Client: The target is a DUF4351 domain-containing protein from Moorena.

Target sequence: MQESVVYQRIIRQGLEQGKRNEVKLIIRLLNRRLGQINPQLQNQIEELSFDQLEDLGEALLDFETEVDLTNWLHQFRDK

Starting antibody Fv, with HC and LC each numbered sequentially: VH: EVQLQQSGPELVKPGASVKISCKASGYIFKSDLFNWMKQSPEKSLEWIGEIDTGTGKTTDNQKFKAKATLTVDKSSSTAYMQLKSLTSEDSAVYYCARGIMVYWGQGTSVTVSS VL: DIVLTQSPASLAVSLGQRATISCRASESVDYKGIQDLQWYQQKPGQPPKVLIYAATNLFSGVPARFSGSGSGTDFSLNIHPVEEDDIAMYFCQQYHKSPYTFGGGTKLEIK

Computed backbone of the complex, before any changes:
């Protein structure tokens, strides 16, 4: 009984908090790079995986305008 | 500034194949989308397909799936479209575009004549 | 496929006046509050150039006399005041659902 359910909940909560912190950092970097971005784009960023958020962190260094963010996010849509 | 340079015009006979190149300069993402379009004189623009430059994965318009093959060479930042079994209906200007079709190449004219 | 119907097919406008071009989609292009619709200008011998992205957003370097409006299925491109440099073809395009599709185009001429 000890570790399975309680540990999985604690680990899941820690991973969720780490993701929320990474989203906040990415949004701050994007705002600094591009200015205030469209809130609907911020919502899409919140839905990215850890790996996608890390990839966005690298890609945003090359962004010049908000449309570059839109282009980058579009690649992850189901087509 | 993002610039896309396409290969030059092609004049070919029916049944031939051509391979159009689209070289990106100045700016390229490691995982980026390239799109290809056809514009004939009597029709609006038609979307051919899309390729992810990082994975090589394509999303194709079924209308063009047997006609066009999309590839990339990451080392040269160049996307390619091969058109096969050409007919006069394939005579058109073909464009590449980066992302959601914001940055366009200059176009490549393909003329198929008998 | 999402069909985009532009109207009118051509229009002639006096310098300094307003041109309005309509684009109607056969189904919604709304993706989580963002409209997956773009407007292009194309002059003879040139590739299309984006004017408006996400239905309403002016692309960098495009004059403020261009504007876009609409959501869901009904969209408009507005040009005011019309200048001689605006003689061109104009297209709408959706990137919401594969296959991506273009409107039939609208030819703008000066009276």
């Amino acid at each position: 009984m000890q570790e399975s359910v309680v540990y999985q909940r604690i680990i899941r909560q820690g991973l969720e908090q780490g993701k929320r912190n990474e989203v906040k950092l990415i949004i701050r970097l994007l705002n600094r790079r591009l200015g205030q971005i469209n809130p609907q784009l911020q919502n899409q960023i919140e839905e990215l995986s850890f790996d996608q958020l890390e990839d966005l962190g690298e890609a945003l260094l090359d962004f010049e305008t908000e449309v570059d963010l839109t282009n980058w996010l579009h690649q992850f849509r189901d087509k | 500034e993002v610039q896309l340079q396409q290969s030059g015009p092609e004049l070919v006979k029916p049944g031939a194949s051509v391979k159009i190149s689209c070289k990106a300069s100045g700016y390229i993402f490691k995982s980026d989308l390239f799109n290809w379009m056809k514009q004939s004189p009597e029709k609006s623009l038609e979307w051919i397909g899309e390729i992810d430059t990082g994975t090589g994965k394509t999303t194709d318009n079924q209308k063009f799936k047997a006609k066009a093959t999309l590839t990339v060479d990451k080392s040269s930042s160049t996307a390619y479209m091969q058109l096969k079994s050409l007919t006069s209906e394939d005579s058109a200007v073909y464009y590449c575009a980066r992302g959601i079709m914001v940055y366009w190449g200059q176009g490549t004219s393909v003329t198929v004549s008998s | 496929d999402i069909v985009l119907t532009q109207s009118p097919a051509s229009l002639a406008v006096s310098l300094g006046q307003r041109a309005t071009i309509s684009c109607r989609a056969s189904e919604s292009v709304d993706y989580k509050g963002i409209q997956d619709l773009q407007w292009y200008q194309q002059k003879p011998g040139q590739p299309p150039k984006v004017l408006i992205y996400a239905a309403t957003n002016l692309f960098s370097g495009v004059p403020a006399r261009f504007s876009g409006s609409g959501s869901g299925t009904d969209f408009s491109l507005n040009i005011h005041p019309v200048e001689e440099d605006d003689i061109a073809m104009y297209f709408c395009q959706q990137y919401h659902k594969s296959p991506y599709t273009f409107g039939g185009g609208t030819k703008l001429e000066i009276k």

Consultant: All structures and binding effects here come from computational prediction, not laboratory measurement.

Client: The first step is HC T59H + HC R98A + LC I34Y. HC Thr59 grazes target Lys79, HC Arg98 grazes target Asp68 and Asn71, and LC Ile34 rests on target Gln40 and Leu41. Can this variant out-bind the starting sequence in the prediction?

Consultant: No, it falls short. HC His59 leans on Lys79, LC Tyr34 additionally reaches target Thr70, and HC Ala98 has no lasting contact. The added packing doesn't explain the decline, and the start remains the parent sequence.

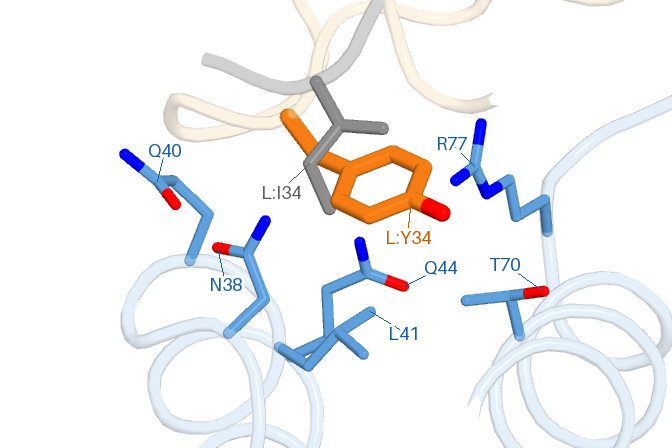
LC I34Y near target Gln40, Leu41 and Thr70, with the old side chain gray, the new one orange and target residues blue. These views use one predicted model apiece and draw its polar contacts as dashes; some don't hold up in repeat predictions, and the text doesn't count them.

Client: In HC D52V + LC Y31L + LC F59M, Asp52 skims target Gln75, Tyr31 lies against target Gln44 and Arg77, and Phe59 meets target Val67. Would I regret ordering it, going by predicted binding?

Consultant: Probably; it gets much worse. No reliable bound arrangement emerges, so removing two aromatic contacts is only a possible cause.

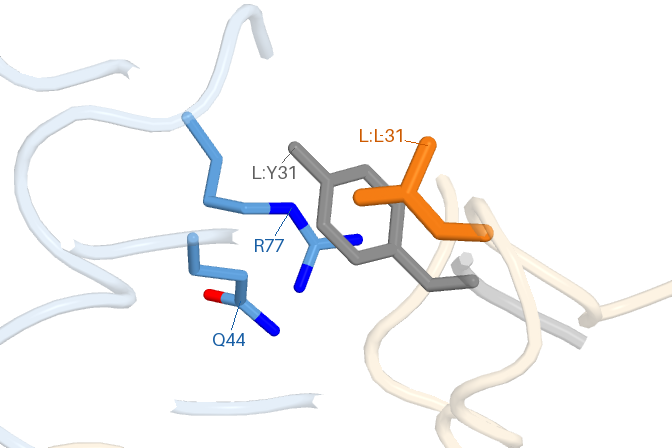
LC Y31L beside target Gln44 and Arg77.

Client: HC E50Q + LC Y31D replaces Glu50's salt bridge to target Lys79 and the same tyrosine. Is it a stronger or weaker predicted binder than the parent sequence?

Consultant: Far weaker, again without a trustworthy placement. Glutamine lacks the charge and aspartate lacks the ring; either might matter.

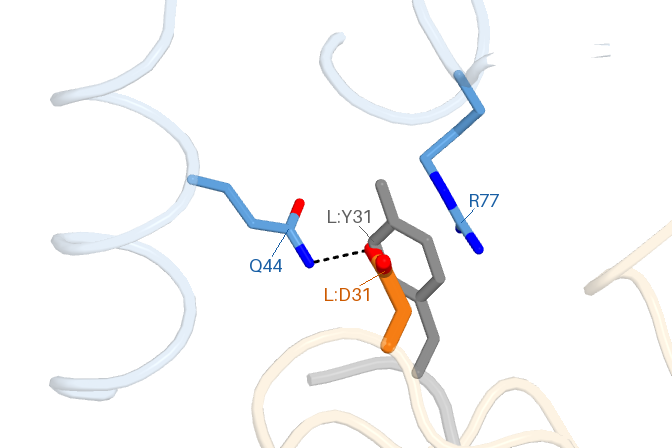
LC Y31D beside target Gln44 and Arg77.

Client: Take HC S31V + HC R98N + LC G33A. Ser31 hydrogen-bonds to target Gln75, Arg98 grazes target Asp68 and Asn71, and Gly33 brushes target Gln40. Does predicted binding improve?

Consultant: No, it is neither better nor worse. HC Val31 finds target Trp72, LC Ala33 meets Gln40, and HC Asn98 only skims Asn71. Hydrogen bonds to target Gln75, Asp68 and Glu66 disappear, perhaps cancelling the new packing.

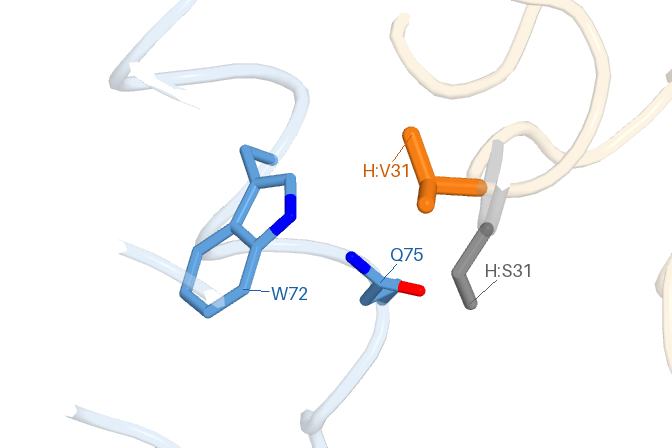
HC S31V with target Trp72 and Gln75.

Client: HC S31W + HC D52H changes the serine bonded to target Gln75 and the aspartate skimming it. Can it out-bind the parent sequence in the model?

Consultant: Yes, it can, and both swaps carry forward. In CDR-H1, Trp31 lies against target Ala59 and Trp72, while His52 in CDR-H2 hydrogen-bonds to Gln75. The pair plausibly adds nonpolar burial while keeping a partner for that glutamine.

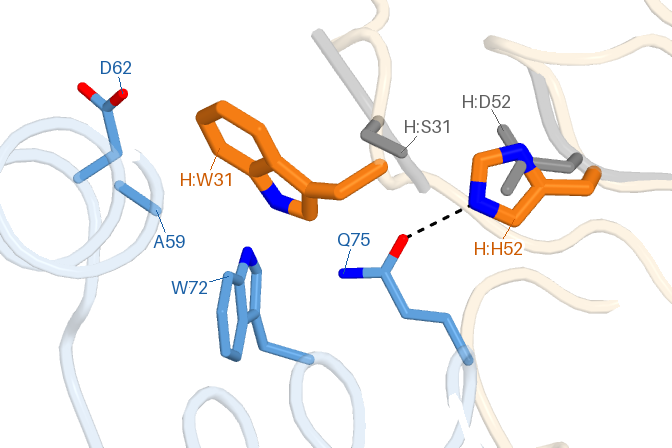
HC S31W + HC D52H with target Ala59, Asp62, Trp72 and Gln75.

Client: For HC I28T + HC F34M + LC S98T, neither HC residue has a lasting target contact, and Ser98 grazes target Lys79. Would the binding prediction make me regret this order?

Consultant: No, predicted binding improves, making this the parent sequence. HC Thr28 hydrogen-bonds to target Asp62, and HC Trp31 gains a backbone-involving hydrogen bond with Gln75. HC Met34 stays out of contact and LC Thr98 remains marginal. A hydroxyl suits Asp62's carboxylate, though its contribution isn't isolated.

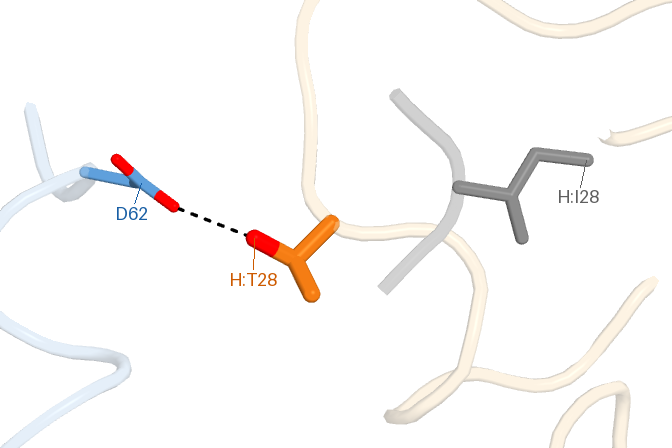
HC I28T near target Asp62, with the old binder overlaid on the new pose.

Client: In HC L33D + HC H52T + LC I34T, Leu33 rests on target Gln75, His52 bonds to it, and Ile34 covers target Gln40 and Leu41. Stronger or weaker, as modelled?

Consultant: Stronger, so all three join the parent sequence. HC Asp33 still meets Gln75, while both threonines make only glancing contact. HC Thr28 and Trp31 now press on target Asp62, Trp31 also hydrogen-bonding to it, although some contacts with target Asp55 and Asn71 go. Smaller side chains may let CDR-H1 settle differently.

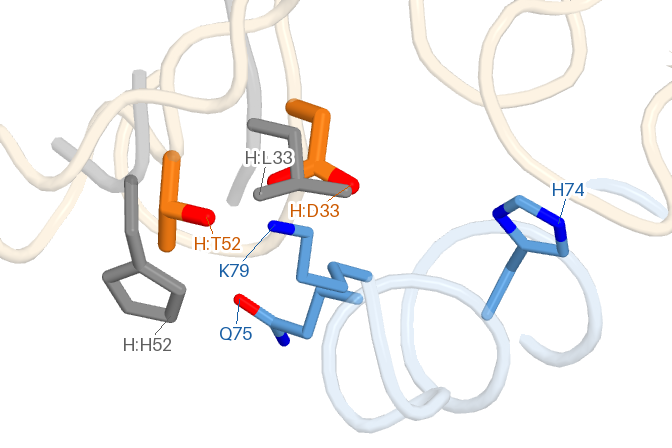
HC L33D + HC H52T with target His74, Gln75 and Lys79.

Client: Consider HC W31E + HC D33L + LC T98S. Trp31 spans target Glu58, Ala59, Asp62 and Trp72, Asp33 meets target Gln75, and Thr98 now bonds to target Lys79's backbone. Is it a predicted improvement?

Consultant: No, a large regression. HC Glu31 keeps only the backbone bond with Gln75, HC Leu33 still meets that residue, and LC Ser98 loses contact. Removing the broad ring and putting negative charge near an acidic patch probably both hurt.

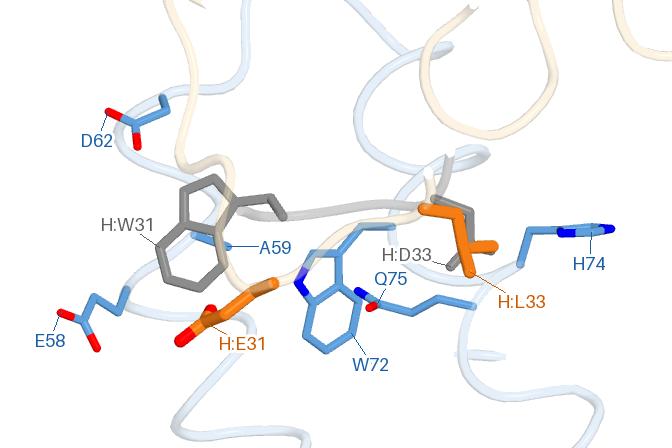
HC W31E + HC D33L with target Glu58, Ala59, Asp62, Trp72 and Gln75.

Client: With HC T28N + HC T59D + LC Y100L, Thr28 bonds to and packs against target Asp62, Thr59 contacts target Lys79, and Tyr100 meets target His74. Can it beat the parent sequence's predicted binding?

Consultant: No, it falls far short. HC Asn28 keeps only the hydrogen bond, HC Asp59 scarcely reaches Lys79, and LC Leu100 leaves His74. Losing close fit at three sites may add up.

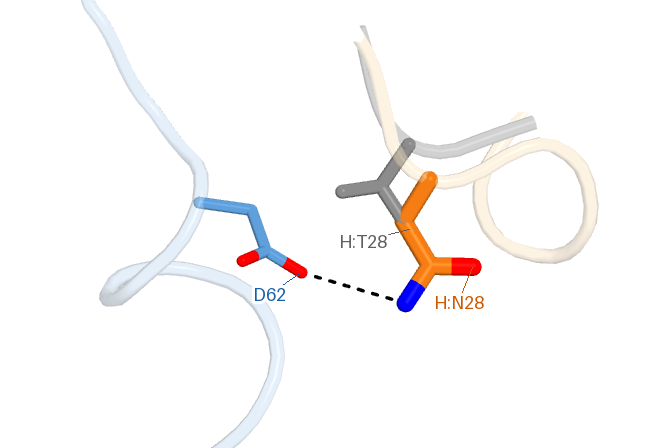
HC T28N beside target Asp62.

Client: HC W31L + LC Y95K + LC T98R alters the tryptophan, Tyr95 against target His74, and Thr98 against target Lys79. Is that an order to regret, on predicted binding?

Consultant: Probably; it is much worse. HC Leu31 touches target Asp62 and Phe63 but abandons Glu58, Ala59 and Trp72. LC Lys95 adds a hydrogen bond to His74. LC Arg98 bonds to target Arg77's backbone but brings positive charge near Lys79. Lost coverage and repulsion are plausible causes.

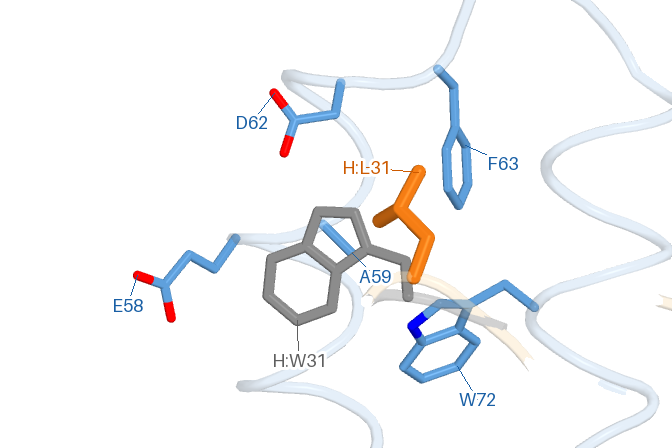
HC W31L with target Glu58, Ala59, Asp62, Phe63 and Trp72.

Client: In HC T28S + HC E50D + LC Y53K, Thr28 holds target Asp62, Glu50 now just brushes target His74, and framework Tyr53 rests on target Val67. Is the predicted binding stronger or weaker?

Consultant: Neither; it is about equivalent. HC Ser28 preserves both Asp62 interactions, suggesting a small hydroxyl side chain suffices, and LC Lys53 still meets Val67. HC Asp50 forms a salt bridge with target Lys79, without net benefit.

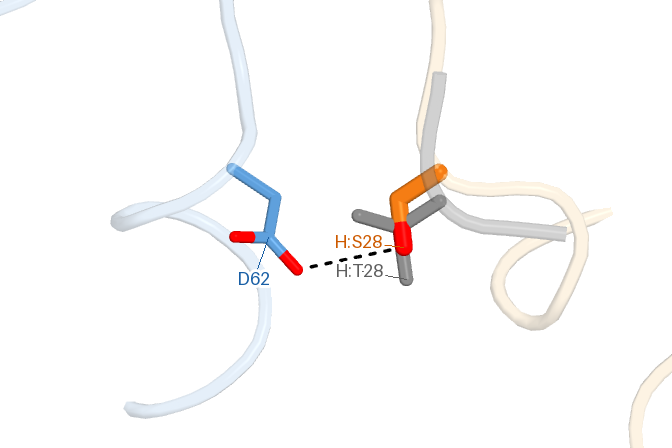
HC T28S beside target Asp62.

Client: HC W31N + HC D33L + LC T34I changes the tryptophan on the target's Glu58 and Trp72 patch, Asp33 at target Gln75, and Thr34, which skims target Gln40 and Gln44. Does modelled binding improve?

Consultant: No, it regresses sharply. The two reversions restore their original contacts, but HC Asn31 retains only the backbone bond with Gln75. Even an uncharged replacement leaves the patch bare, which points toward lost packing.

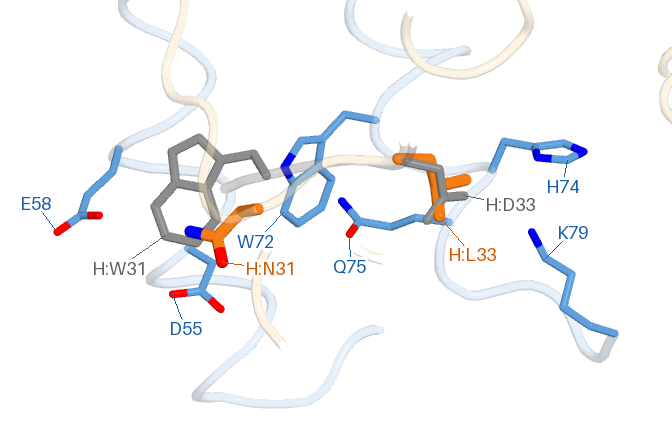
HC W31N + HC D33L near target Glu58, Trp72 and Gln75, with the old binder overlaid on the new pose.

Client: For LC F59W + LC T98V, Phe59 now only grazes target Val67, and Thr98 packs and hydrogen-bonds at target Lys79. Can it out-bind the parent sequence computationally?

Consultant: No, it ties. LC Trp59 reaches Val67, and LC Val98 keeps the packing without the bond. That bond may be dispensable, or the larger ring may compensate.

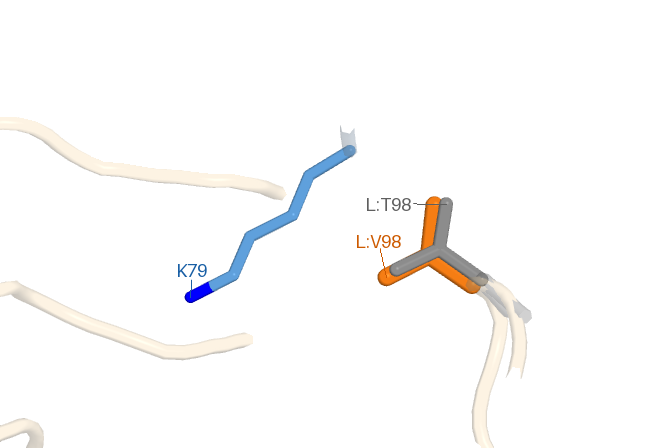
LC T98V beside target Lys79.

Client: In HC D33T + HC T52S + LC Y95Q, Asp33 contacts target Gln75, Thr52 skims it, and Tyr95 has packing and a backbone hydrogen bond with target His74. Would I regret it, given the binding prediction?

Consultant: Not really; it is essentially unchanged. Both new HC residues graze Gln75, and LC Gln95 keeps both His74 interactions. A backbone bond needs no particular side chain, which may explain the tolerance.

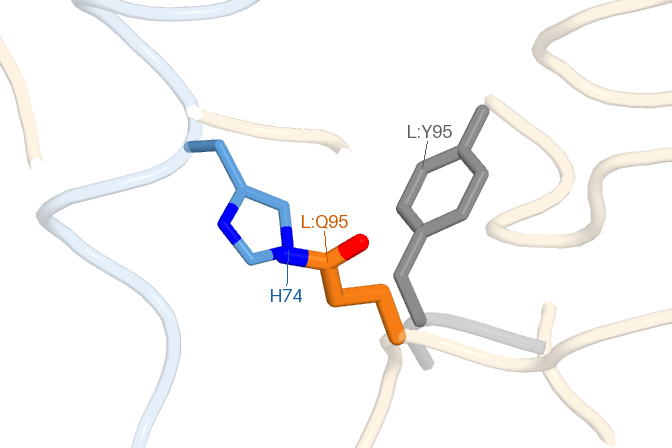
LC Y95Q beside target His74.

Client: HC R98S + LC Y31F replaces Arg98, now salt-bridged to target Asp68, and Tyr31 on target Gln44 and Arg77. Stronger or weaker in the prediction?

Consultant: Much weaker. LC Phe31 keeps its contacts, but HC Ser98 has none, and CDR-H1 loosens from target Asp62. HC Tyr103 bonds to Asp68 instead. The salt bridge, absent when this arginine was swapped earlier, may now matter, as may the tyrosine's hydroxyl.

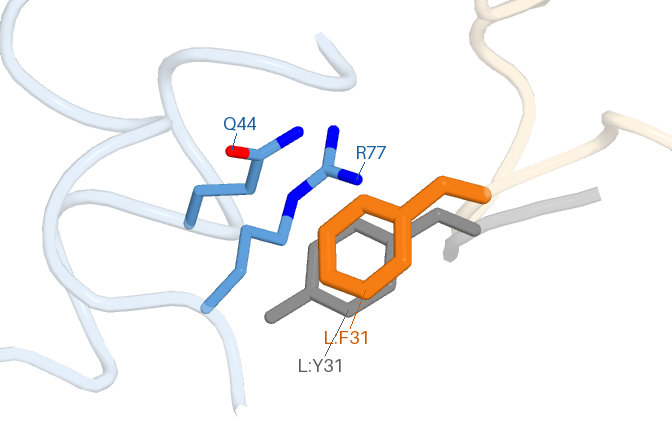
LC Y31F beside target Gln44 and Arg77.

Client: With LC D36N + LC Y100W, Asp36 is salt-bridged to target Arg77 and Tyr100 rests on target His74. Is that an improvement in predicted binding?

Consultant: No, a large regression, with no dependable docking. Neutralizing the aspartate or crowding His74 could be responsible.

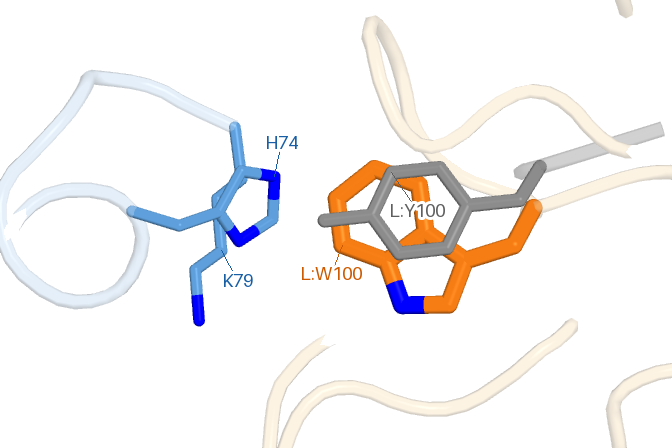
LC Y100W near target His74 and Lys79.

Client: In LC T34N + LC F59Y + LC Y95F, Thr34 skims target Gln40 and Gln44, Phe59 grazes target Val67, and Tyr95 holds target His74. Can it surpass the parent sequence in modelled binding?

Consultant: No, it falls short. LC Asn34 meets Gln40, while LC Tyr59 and Phe95 reproduce the old contacts, leaving the decline unexplained.

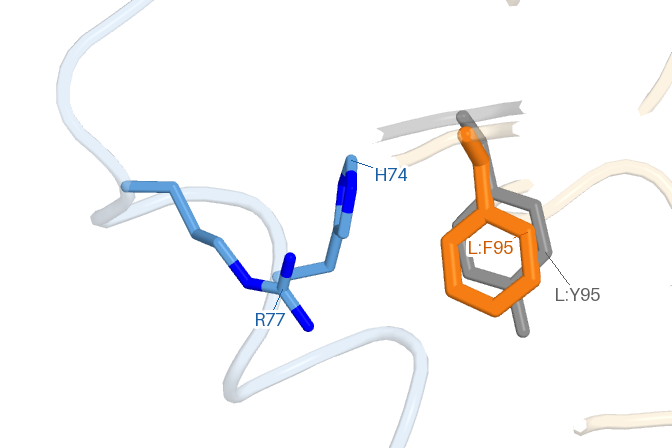
LC Y95F near target His74 and Arg77.

Client: HC W31F + HC D33N + LC Y31M changes the tryptophan spanning target Glu58, Ala59, Asp62 and Trp72, Asp33 at target Gln75, and Tyr31 on target Gln44 and Arg77. Would predicted binding make me regret it?

Consultant: Probably; it is far worse. HC Phe31 covers only Glu58 and Ala59, HC Asn33 scarcely reaches Gln75, and LC Met31 keeps only Arg77. Phenylalanine lacks tryptophan's reach and ring NH, a likely part of the loss.

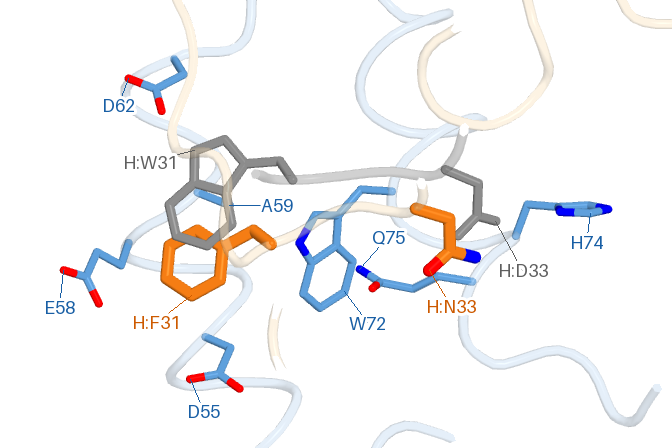
HC W31F + HC D33N with target Glu58, Ala59, Asp62, Trp72 and Gln75.

Client: Which design is best overall?

Consultant: The parent sequence from step seven, with a confidently modelled interface and far better predicted binding than the start. It carries HC I28T + S31W + L33D + F34M + D52T and LC I34T + S98T.

Final sequence: VH: EVQLQQSGPELVKPGASVKISCKASGYTFKWDDMNWMKQSPEKSLEWIGEITTGTGKTTDNQKFKAKATLTVDKSSSTAYMQLKSLTSEDSAVYYCARGIMVYWGQGTSVTVSS VL: DIVLTQSPASLAVSLGQRATISCRASESVDYKGTQDLQWYQQKPGQPPKVLIYAATNLFSGVPARFSGSGSGTDFSLNIHPVEEDDIAMYFCQQYHKTPYTFGGGTKLEIK

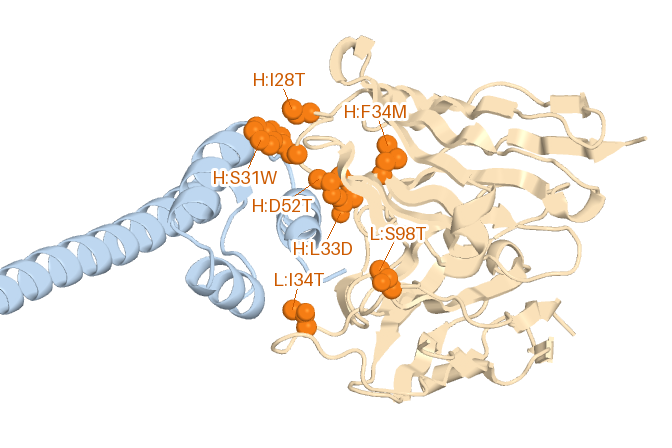
The final complex, with the target pale blue, the binder pale orange and changed side chains as orange spheres.

Client: What does this target want from a binder?

Consultant: The predictions favor tryptophan at HC 31, covering target Glu58, Ala59, Asp62 and Trp72, with threonine or serine at HC 28 bonding to Asp62. They favor keeping LC Tyr31 against target Gln44 and Arg77, LC Tyr100 against His74, and the salt bridges from HC Arg98 to Asp68 and LC Asp36 to Arg77. HC Ile100 on target Thr70 and His74, HC Val102 on Val67, and LC Lys32 paired with Glu47 persist but were never varied.

HC 33 and 52 accept small polar residues, LC 95 accepts glutamine, and LC 98 accepts threonine or valine. The predictions disfavor shrinking HC 31, especially to an acid, replacing either of those LC tyrosines, and placing positive charge beside target Lys79. Because swaps always came in groups, each preference remains an inference.